The starting design is a 92-residue helical minibinder that lays its second and third helices against its target, an INTS6/SAGE1/DDX26B/CT45 C-terminal domain-containing protein from Boreoeutheria. All structures and binding outcomes here come from computation, and none has been measured.

Target sequence: MPMVAVVPDPFPQSIEEINVGIKHQLMKEVRQFGRKYEKIFKLLEEVRGPVEVKKQFVEFTIKEAARFKRRDLIKHLEKILEKTGSGN

Starting design: SLIRAAKRMAKKLVREFKALAREYRRKLNAATGKKEIKRLLSEARNKKYRIADKLAVVIDILGDIKYKDVDNLLDDMNDFGDFLDDKEEAAQ

Structure prediction before any mutation:
Amino acid sequence: MPMVAVVPDPFPQSIEEINVGIKHQLMKEVRQFGRKYEKIFKLLEEVRGPVEVKKQFVEFTIKEAARFKRRDLIKHLEKILEKTGSGN
Amino acid sequence: SLIRAAKRMAKKLVREFKALAREYRRKLNAATGKKEIKRLLSEARNKKYRIADKLAVVIDILGDIKYKDVDNLLDDMNDFGDFLDDKEEAAQ
């Protein structure tokens, strides 16, 4: 099966620009507080790049959550980190 | 000193947040229309975000210094976040 790329029309943002935007949105979503995490999880799924970059974004989000003592969010993010890094 | 200024800001943020939470708990508990509920949710989330943004500066200045007012505010902000999420789900 050939790799199929979806290229929006007109010219799309670079991978770097997309990921910078996701980082800013993750910071904003951590600061909304509460226990509705779906938007954070969707943003993490949208991160572009190899598994190491995806892990870096999960780790960034854990750091932001820890700053605000978001312990329950951290537990969920650590599970995501394990799945991202371990492959299983 | 910078630490004393951060503690004064923390106390100010606690007062601001309590007023915010009281106002929007009252308004959202009384609201019945979906359009009004969405407007109130947007307003409350924006005001809460602005308080969180200022609180991040206070946290950075305090560093490892433990300060009960900040810890309590973080708990209260999480409870209010839950309240807003519950209202949003109910308004579907």
């Amino acid at each position: 099966m050939p790799m199929v790329a979806v290229v929006p029309d007109p010219f799309p943002q670079s991978i770097e620009e997309i990921n910078v935007g996701i980082k800013h949105q993750l910071m904003k979503e951590v600061r909304q507080f509460g226990r509705k995490y779906e938007k954070i999880f969707k943003l993490l799924e949208e991160v572009r790049g190899p598994v190491e970059v995806k892990k870096q974004f999960v780790e960034f989000t854990i750091k932001e959550a820890a700053r605000f003592k978001r312990r329950d969010l951290i537990k969920h993010l650590e599970k995501i980190l394990e799945k991202t890094g371990s492959g299983n | 000193s910078l630490i004393r200024a951060a503690k004064r800001m923390a106390k100010k943020l606690v007062r601001e947040f309590k007023a915010l939470a009281r106002e929007y708990r009252r308004k959202l508990n009384a609201a019945t229309g979906k359009k009004e509920i969405k407007r109130l949710l947007s307003e409350a989330r924006n005001k809460k975000y602005r308080i969180a943004d200022k609180l991040a500066v206070v946290i950075d200045i305090l560093g490892d210094i433990k300060y009960k007012d900040v810890d309590n505010l973080l708990d209260d902000m999480n409870d209010f976040g839950d309240f807003l999420d519950d209202k949003e789900e109910a308004a579907q």

The binder's second helix meets the target's Lys28, Arg31, Gln32, Arg67 and Phe68. Its third helix reaches Phe68 too, along with target loops bearing Phe33, Gly34, Arg35, Lys36 and Lys69. The site is thus largely positive, with two aromatic rings among the charges. Every mutant changes the template, meaning the best binder so far, which at first is the starting design.

Q: Would you expect glutamate in place of both Asp53 and Leu74, serine in place of Gly81 and glutamine in place of Glu89 to push affinity up or down?

A: Far down, in the prediction, with no reliable docking position. The binder's Leu74 lies against the target's Phe33, Phe68 and Lys69, and a charge between those rings is plausibly costly. The other changes, including one at the salt bridge to the target's Arg31, may share the blame.

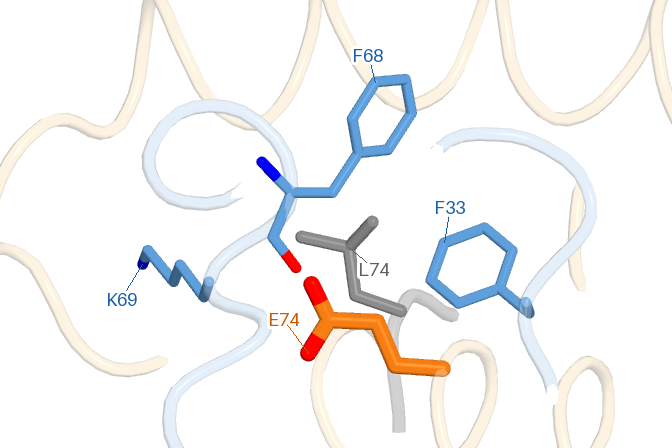
Glutamate in place of Leu74 beside the target's Phe33, Phe68 and Lys69, with the old side chain gray, the new one orange and target residues blue. Only one of the repeated predictions is pictured each time, with dashes for its possible hydrogen bonds; the discussion ignores those that don't recur across predictions.

Q: What is the net effect of histidine in place of Arg45, arginine in place of Lys48, phenylalanine in place of Leu74 and isoleucine in place of Glu89?

A: A large predicted loss, again without a trustworthy pose. Phenylalanine keeps position 74 hydrophobic but may be too bulky, and arginine could disturb the hydrogen bonds from Lys48 to the target's Gln32. Neither is tested alone.

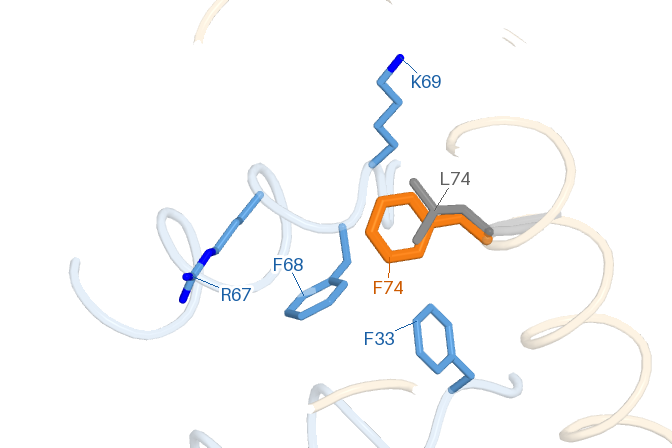
Phenylalanine in place of Leu74, overlaid on the template's pose, with the target's Phe33, Arg67, Phe68 and Lys69.

Q: Is binding preserved with leucine in place of Arg45 and tryptophan in place of Glu88?

A: No, predicted binding is greatly reduced. Position 45 only grazes the target's Gln32 either way, while tryptophan gives up the salt bridge to the target's Lys36 and finds no lasting partner. That may contribute, but the contacts hardly explain so large a drop.

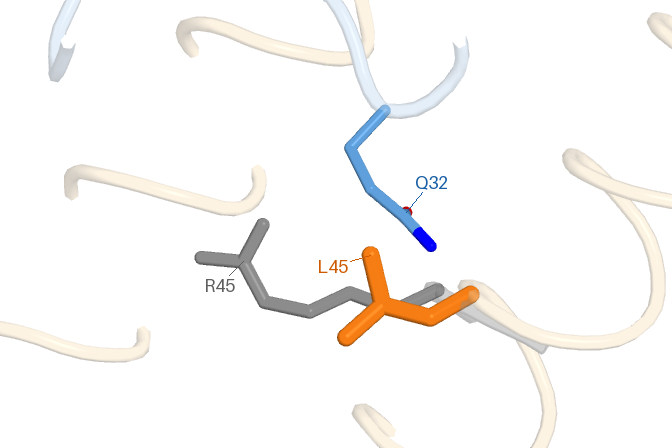
Leucine in place of Arg45, near the target's Gln32.

Q: How would you rate aspartate in place of Asn78 for affinity: positive, negative or null?

A: Positive, the prediction says. Aspartate keeps asparagine's contact with the target's Phe33 and its hydrogen bond to the Gly34 backbone, while adding contact with Arg35 and a salt bridge to Arg70. A negative charge of the same size seems to suit these positive loops. This mutant becomes the template.

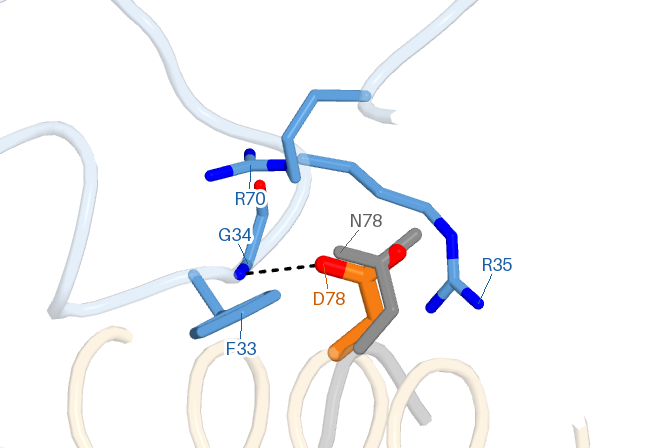
Aspartate in place of Asn78, with the target's Phe33, Gly34, Arg35 and Arg70.

Q: Does the binder bind better with phenylalanine in place of Asp82 and tryptophan in place of Glu88?

A: No, it is predicted to bind worse. The new rings rest against the target's Gly34, Arg35 and Lys36, but Asp82's salt bridge and hydrogen bond to Arg35 vanish, as does Glu88's bridge, in this template to the target's Lys39. Surface contact apparently cannot replace charge pairing here.

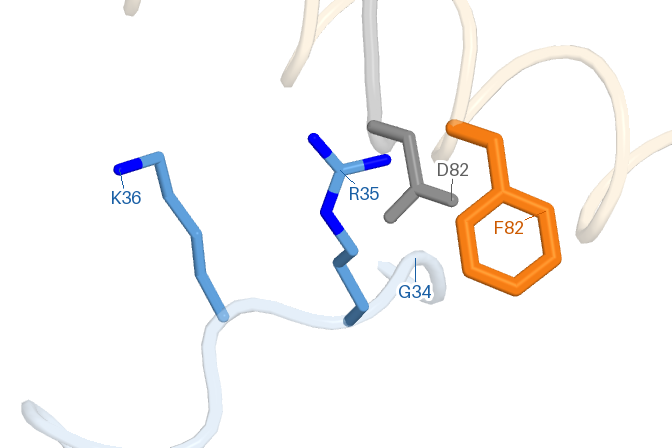
Phenylalanine in place of Asp82, with the target's Gly34, Arg35 and Lys36.

Q: In your view, do methionine in place of Lys48 and glutamate in place of Asp60 move affinity up or down?

A: Up, as modelled. Methionine trades lysine's hydrogen bonds to the target's Gln32 for nonpolar contact with Phe33, and removes a positive charge facing a positive surface. Glu60 loses aspartate's salt bridge to the target's Arg67, so methionine looks the likelier contributor. Both changes enter the template.

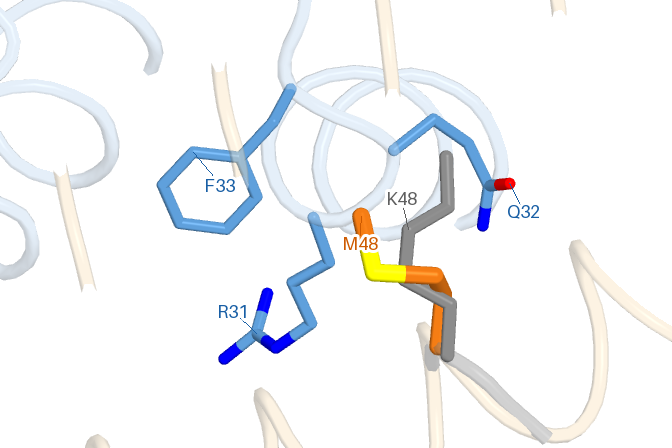
Methionine in place of Lys48, with the target's Arg31, Gln32 and Phe33.

Q: What is the net effect on binding of arginine in place of Asp79?

A: A net loss is predicted. Asp79 pairs with the target's Arg35, whereas arginine holds no stable contact, and the neighboring Asp82 loses its own bridge to Arg35. Reversing the charge probably spoils an acidic patch that holds this target side chain.

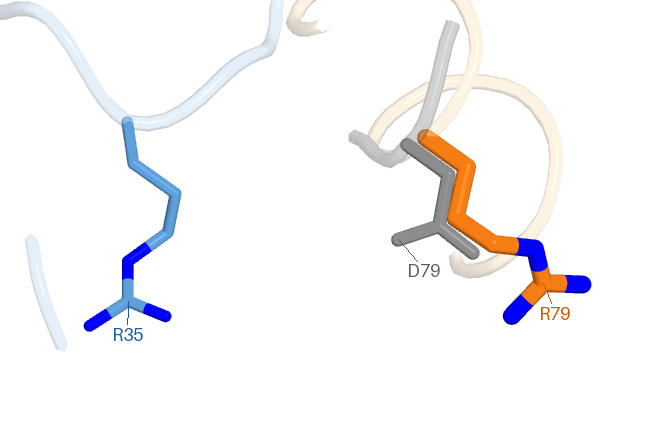
Arginine in place of Asp79, near the target's Arg35.

Q: Is binding preserved with serine in place of Asp78?

A: No, it falls in the model. Serine only brushes the target's Phe33, giving up the Gly34 hydrogen bond, the Arg35 contact and the Arg70 salt bridge. It is probably too short to link these loops.

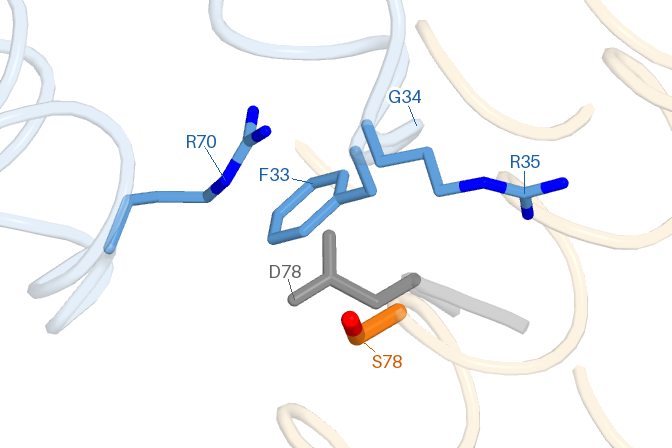
Serine in place of Asp78, with the target's Phe33, Gly34, Arg35 and Arg70.

Q: Is a mutant with asparagine in place of Met48, lysine in place of Tyr49, threonine in place of Asp53 and tyrosine in place of Glu88 positive, negative or null for affinity?

A: Negative, by prediction. Asn48 scarcely reaches the target's Phe33, and Lys49 loses the target's Lys28 while setting a positive charge against Arg31. The salt bridges from binder positions 53 and 88 also disappear. Any of these could matter.

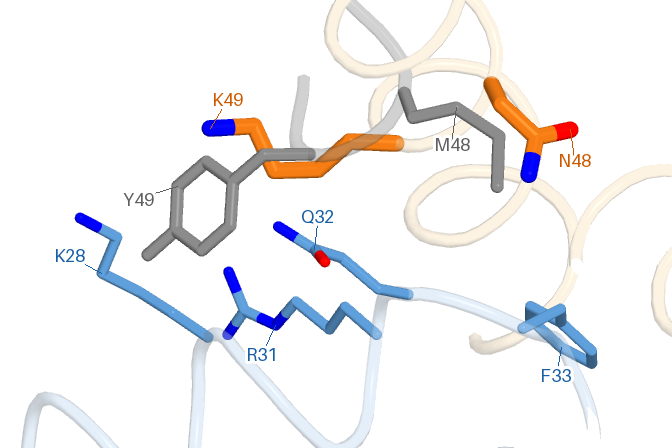
Lysine in place of Tyr49 and asparagine in place of Met48, with the target's Lys28, Arg31, Gln32 and Phe33.

Q: Does binding improve with phenylalanine in place of Tyr49, leucine in place of Ile59, and asparagine in place of both Asp53 and Asp78?

A: Yes, predicted binding is better. Phe49 adds the target's Gln32 to its contacts with Lys28 and Arg31, and Leu59 reaches Arg67 as well as Phe68. Asn53 replaces the salt bridge to the target's Arg31 with a hydrogen bond. Asn78 hydrogen bonds to the target's Arg70 and the backbone of Phe68 and Lys69; its amide can donate hydrogen bonds, which aspartate cannot.

No single change can claim the gain, so this does not overturn aspartate's earlier advantage at 78. All four join the template.

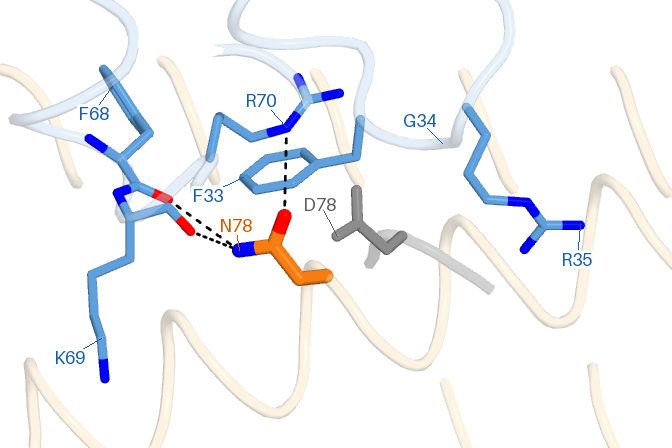
Asparagine in place of Asp78, with the target's Phe33, Gly34, Arg35, Phe68, Lys69 and Arg70.

Q: Which way would you say affinity goes with lysine in place of Met48 and aspartate in place of Asn53?

A: Down, computationally. These starting residues restore a hydrogen bond to the target's Gln32 and the salt bridge to Arg31, but position 48 leaves the target's Phe33. The result fits the idea that nonpolar contact there is valuable, though the two changes are not separated.

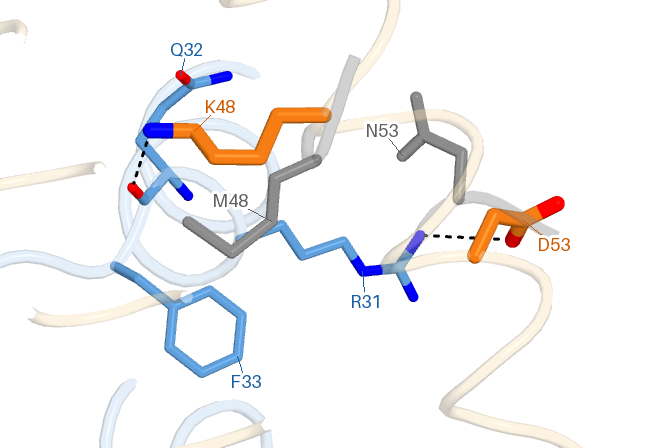
Lysine in place of Met48 and aspartate in place of Asn53, with the target's Arg31, Gln32 and Phe33.

Q: What net effect follows from glutamate in place of Asn53, leucine in place of Glu60, lysine in place of Leu74 and alanine in place of Asp75?

A: A large predicted loss, with no dependable pose. In this template Glu60 bridges to the target's Arg67 and Asp75 to its Lys69. The mutant removes both acids and puts a positive charge where leucine meets the target's Phe68 and Lys69, a likely mismatch.

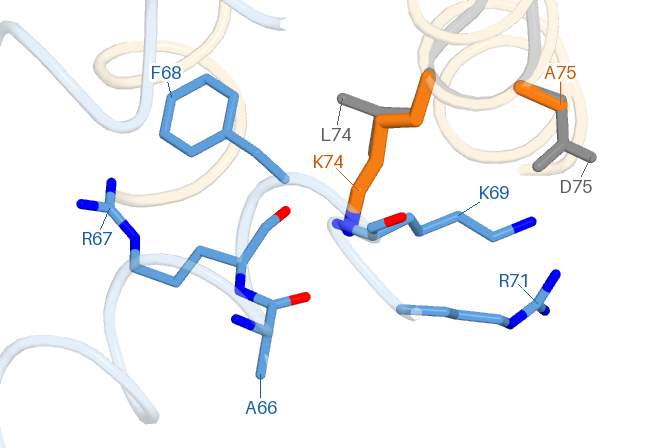
Lysine in place of Leu74 and alanine in place of Asp75, overlaid on the template's pose, with the target's Ala66, Arg67, Phe68, Lys69 and Arg71.

Q: Is binding preserved with leucine in place of Ala56 and methionine in place of Leu74?

A: Yes, essentially preserved in the prediction, although the binder shifts. Leu56 lies against the target's Arg67 and Phe68, replacing a backbone hydrogen bond to Arg67, while Met74 moves from Phe68 and Lys69 to Phe33. Flexible nonpolar side chains seem tolerated, but the template stays.

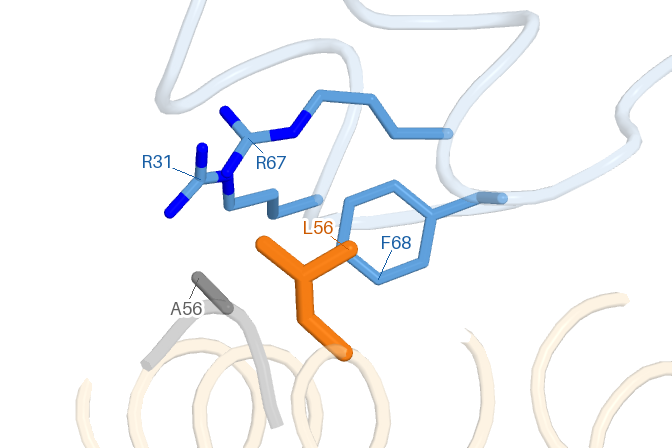
Leucine in place of Ala56, with the target's Arg31, Arg67 and Phe68.

Q: How do leucine in place of Ala52 and glycine in place of Asp82 rate: positive, negative or null?

A: Strongly negative, as computed. Leu52 touches the target's Phe33 and Phe68 in addition to Arg31, but may crowd the interface. Glycine forfeits the salt bridge to the target's Arg35 and tends to destabilize helices. More contact need not mean a better design.

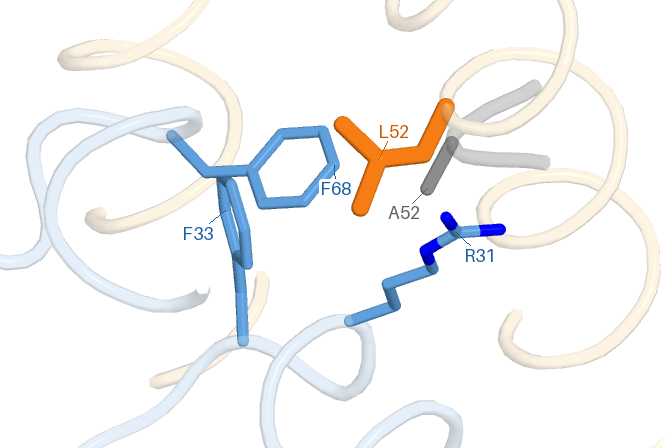
Leucine in place of Ala52, with the target's Arg31, Phe33 and Phe68.

Q: Does the binder hold the target better with alanine in place of Leu59 and asparagine in place of Asp85?

A: No, predicted binding is about the same. Alanine loses the target's Phe68 and only skims Arg67, although the binder's Ala56 now meets Phe68, perhaps compensating. Asn85 stays against the target's Lys36 without the hydrogen bond to Arg35's backbone. The template is kept.

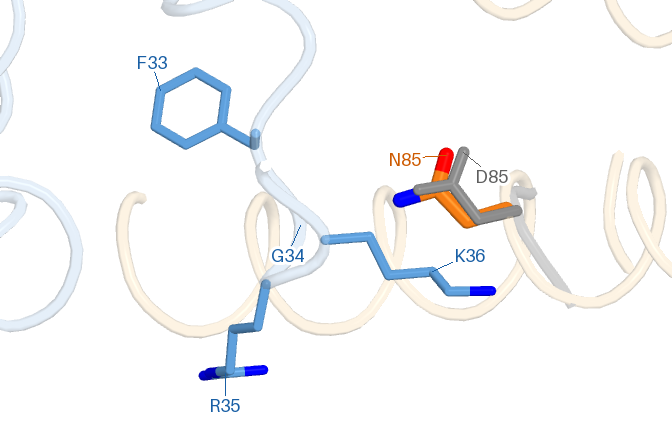
Asparagine in place of Asp85, the old binder overlaid on the new pose, with the target's Phe33, Gly34, Arg35 and Lys36.

Q: What is your guess for glutamate in place of Arg45 and glutamine in place of Asp85: affinity up or down?

A: Neither direction, the model suggests. Glu45 removes a like-charge approach to the target's Lys36 and contacts Gln32, while Gln85 hydrogen bonds to the backbone of the target's Arg35 and Lys36. Losses elsewhere, including Phe49's contact with the target's Gln32, may offset this. The template remains.

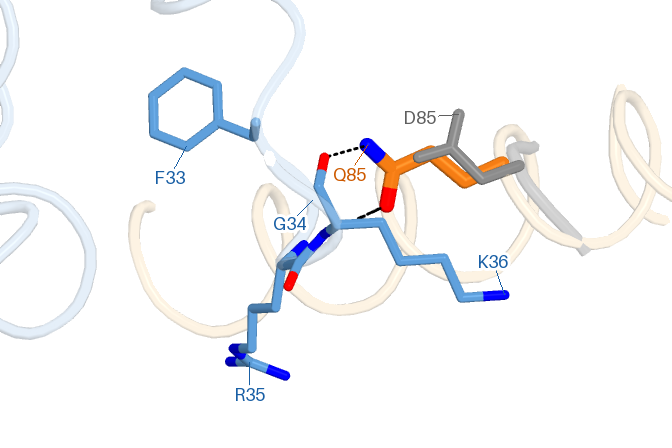
Glutamine in place of Asp85, the old binder overlaid on the new pose, with the target's Phe33, Gly34, Arg35 and Lys36.

Q: What is the net effect of tryptophan in place of Asn78 and tyrosine in place of Asp82?

A: A large loss in predicted binding. Tryptophan leans on the target's Phe33 and Arg70 but makes none of asparagine's hydrogen bonds. Tyrosine meets the target's Gly34 and Arg35 without the salt bridge. These loops seem to prefer compact polar partners.

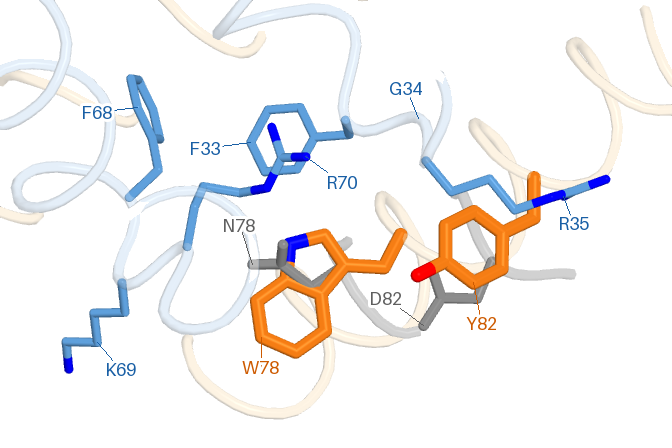
Tryptophan in place of Asn78 and tyrosine in place of Asp82, with the target's Phe33, Gly34, Arg35, Phe68, Lys69 and Arg70.

Q: Is binding preserved with glutamine in place of Asp71, glutamate in place of both Asp75 and Asp85, and alanine in place of Glu88?

A: Yes, predicted binding is about level, and the template stands. Gln71 hydrogen bonds to the target's Lys69 instead of pairing charges, while Glu75 bridges to the target's Lys69 and Arg71. Glu85 lies along the target's Gly34 and Arg35. Ala88 drops the bridge to the target's Lys36, which therefore seems dispensable in this combination.

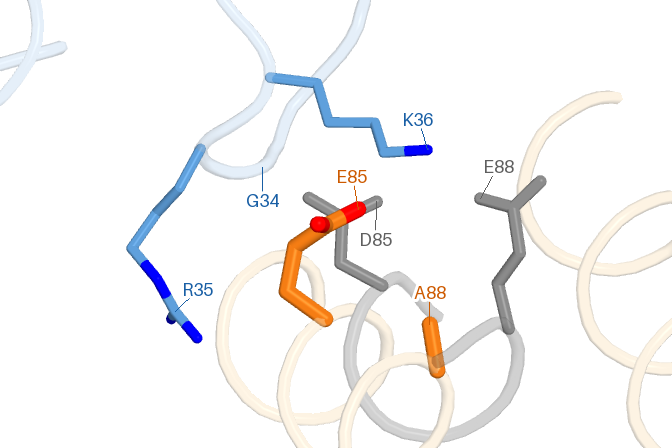
Glutamate in place of Asp85 and alanine in place of Glu88, with the target's Gly34, Arg35 and Lys36.

Q: Would you call tryptophan in place of Leu59 and asparagine in place of Asp85 positive, negative or null?

A: Strongly negative in the prediction. Tryptophan contacts the target's Phe68 and Lys69 rather than Arg67, and Asn85 keeps only a faint hold on its loop. The same asparagine was tolerated alongside Ala59, which points to tryptophan's bulk as the problem.

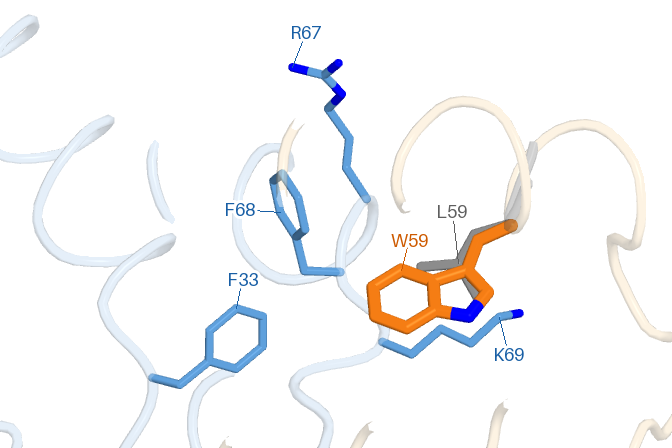
Tryptophan in place of Leu59, the old binder overlaid on the new pose, with the target's Phe33, Arg67, Phe68 and Lys69.

The best design overall is the standing template, predicted to bind far better than the start and with a confidently modelled interface. It carries Met48, Phe49, Asn53, Leu59 and Glu60, with position 78 back at its original asparagine.

Final sequence: SLIRAAKRMAKKLVREFKALAREYRRKLNAATGKKEIKRLLSEARNKMFRIANKLAVVLEILGDIKYKDVDNLLDDMNDFGDFLDDKEEAAQ

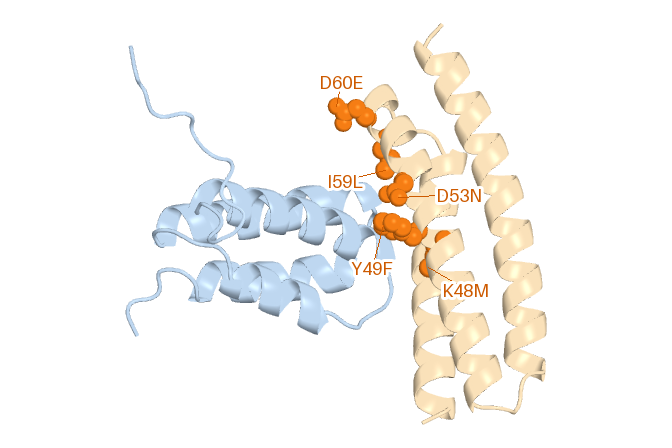
The whole final complex, target pale blue and binder pale orange, with side chains that differ from the start as orange spheres.

The predictions favor a binder with a nonpolar center of moderate size: Met48 and Met77 against the target's Phe33, Leu59 and Leu74 against its Phe68, and Phe49 along its Lys28, Arg31 and Gln32. They favor polar and acidic residues around that center: Asn53 for the target's Arg31, asparagine or aspartate at 78 between the loops, Asp79 and Asp82 near the target's Arg35, and acids facing its Arg67 and Lys69. Binder positions 45, 71, 85 and 88 allow some latitude.

The predictions disfavor arginine at 79, serine at 78 and tryptophan at 59. With less certainty, since these come in groups, they also argue against a charge or aromatic ring at 74, lysine at 48 or 49, extra bulk at 52, tryptophan at 78 or 88, and giving up the acid at 82.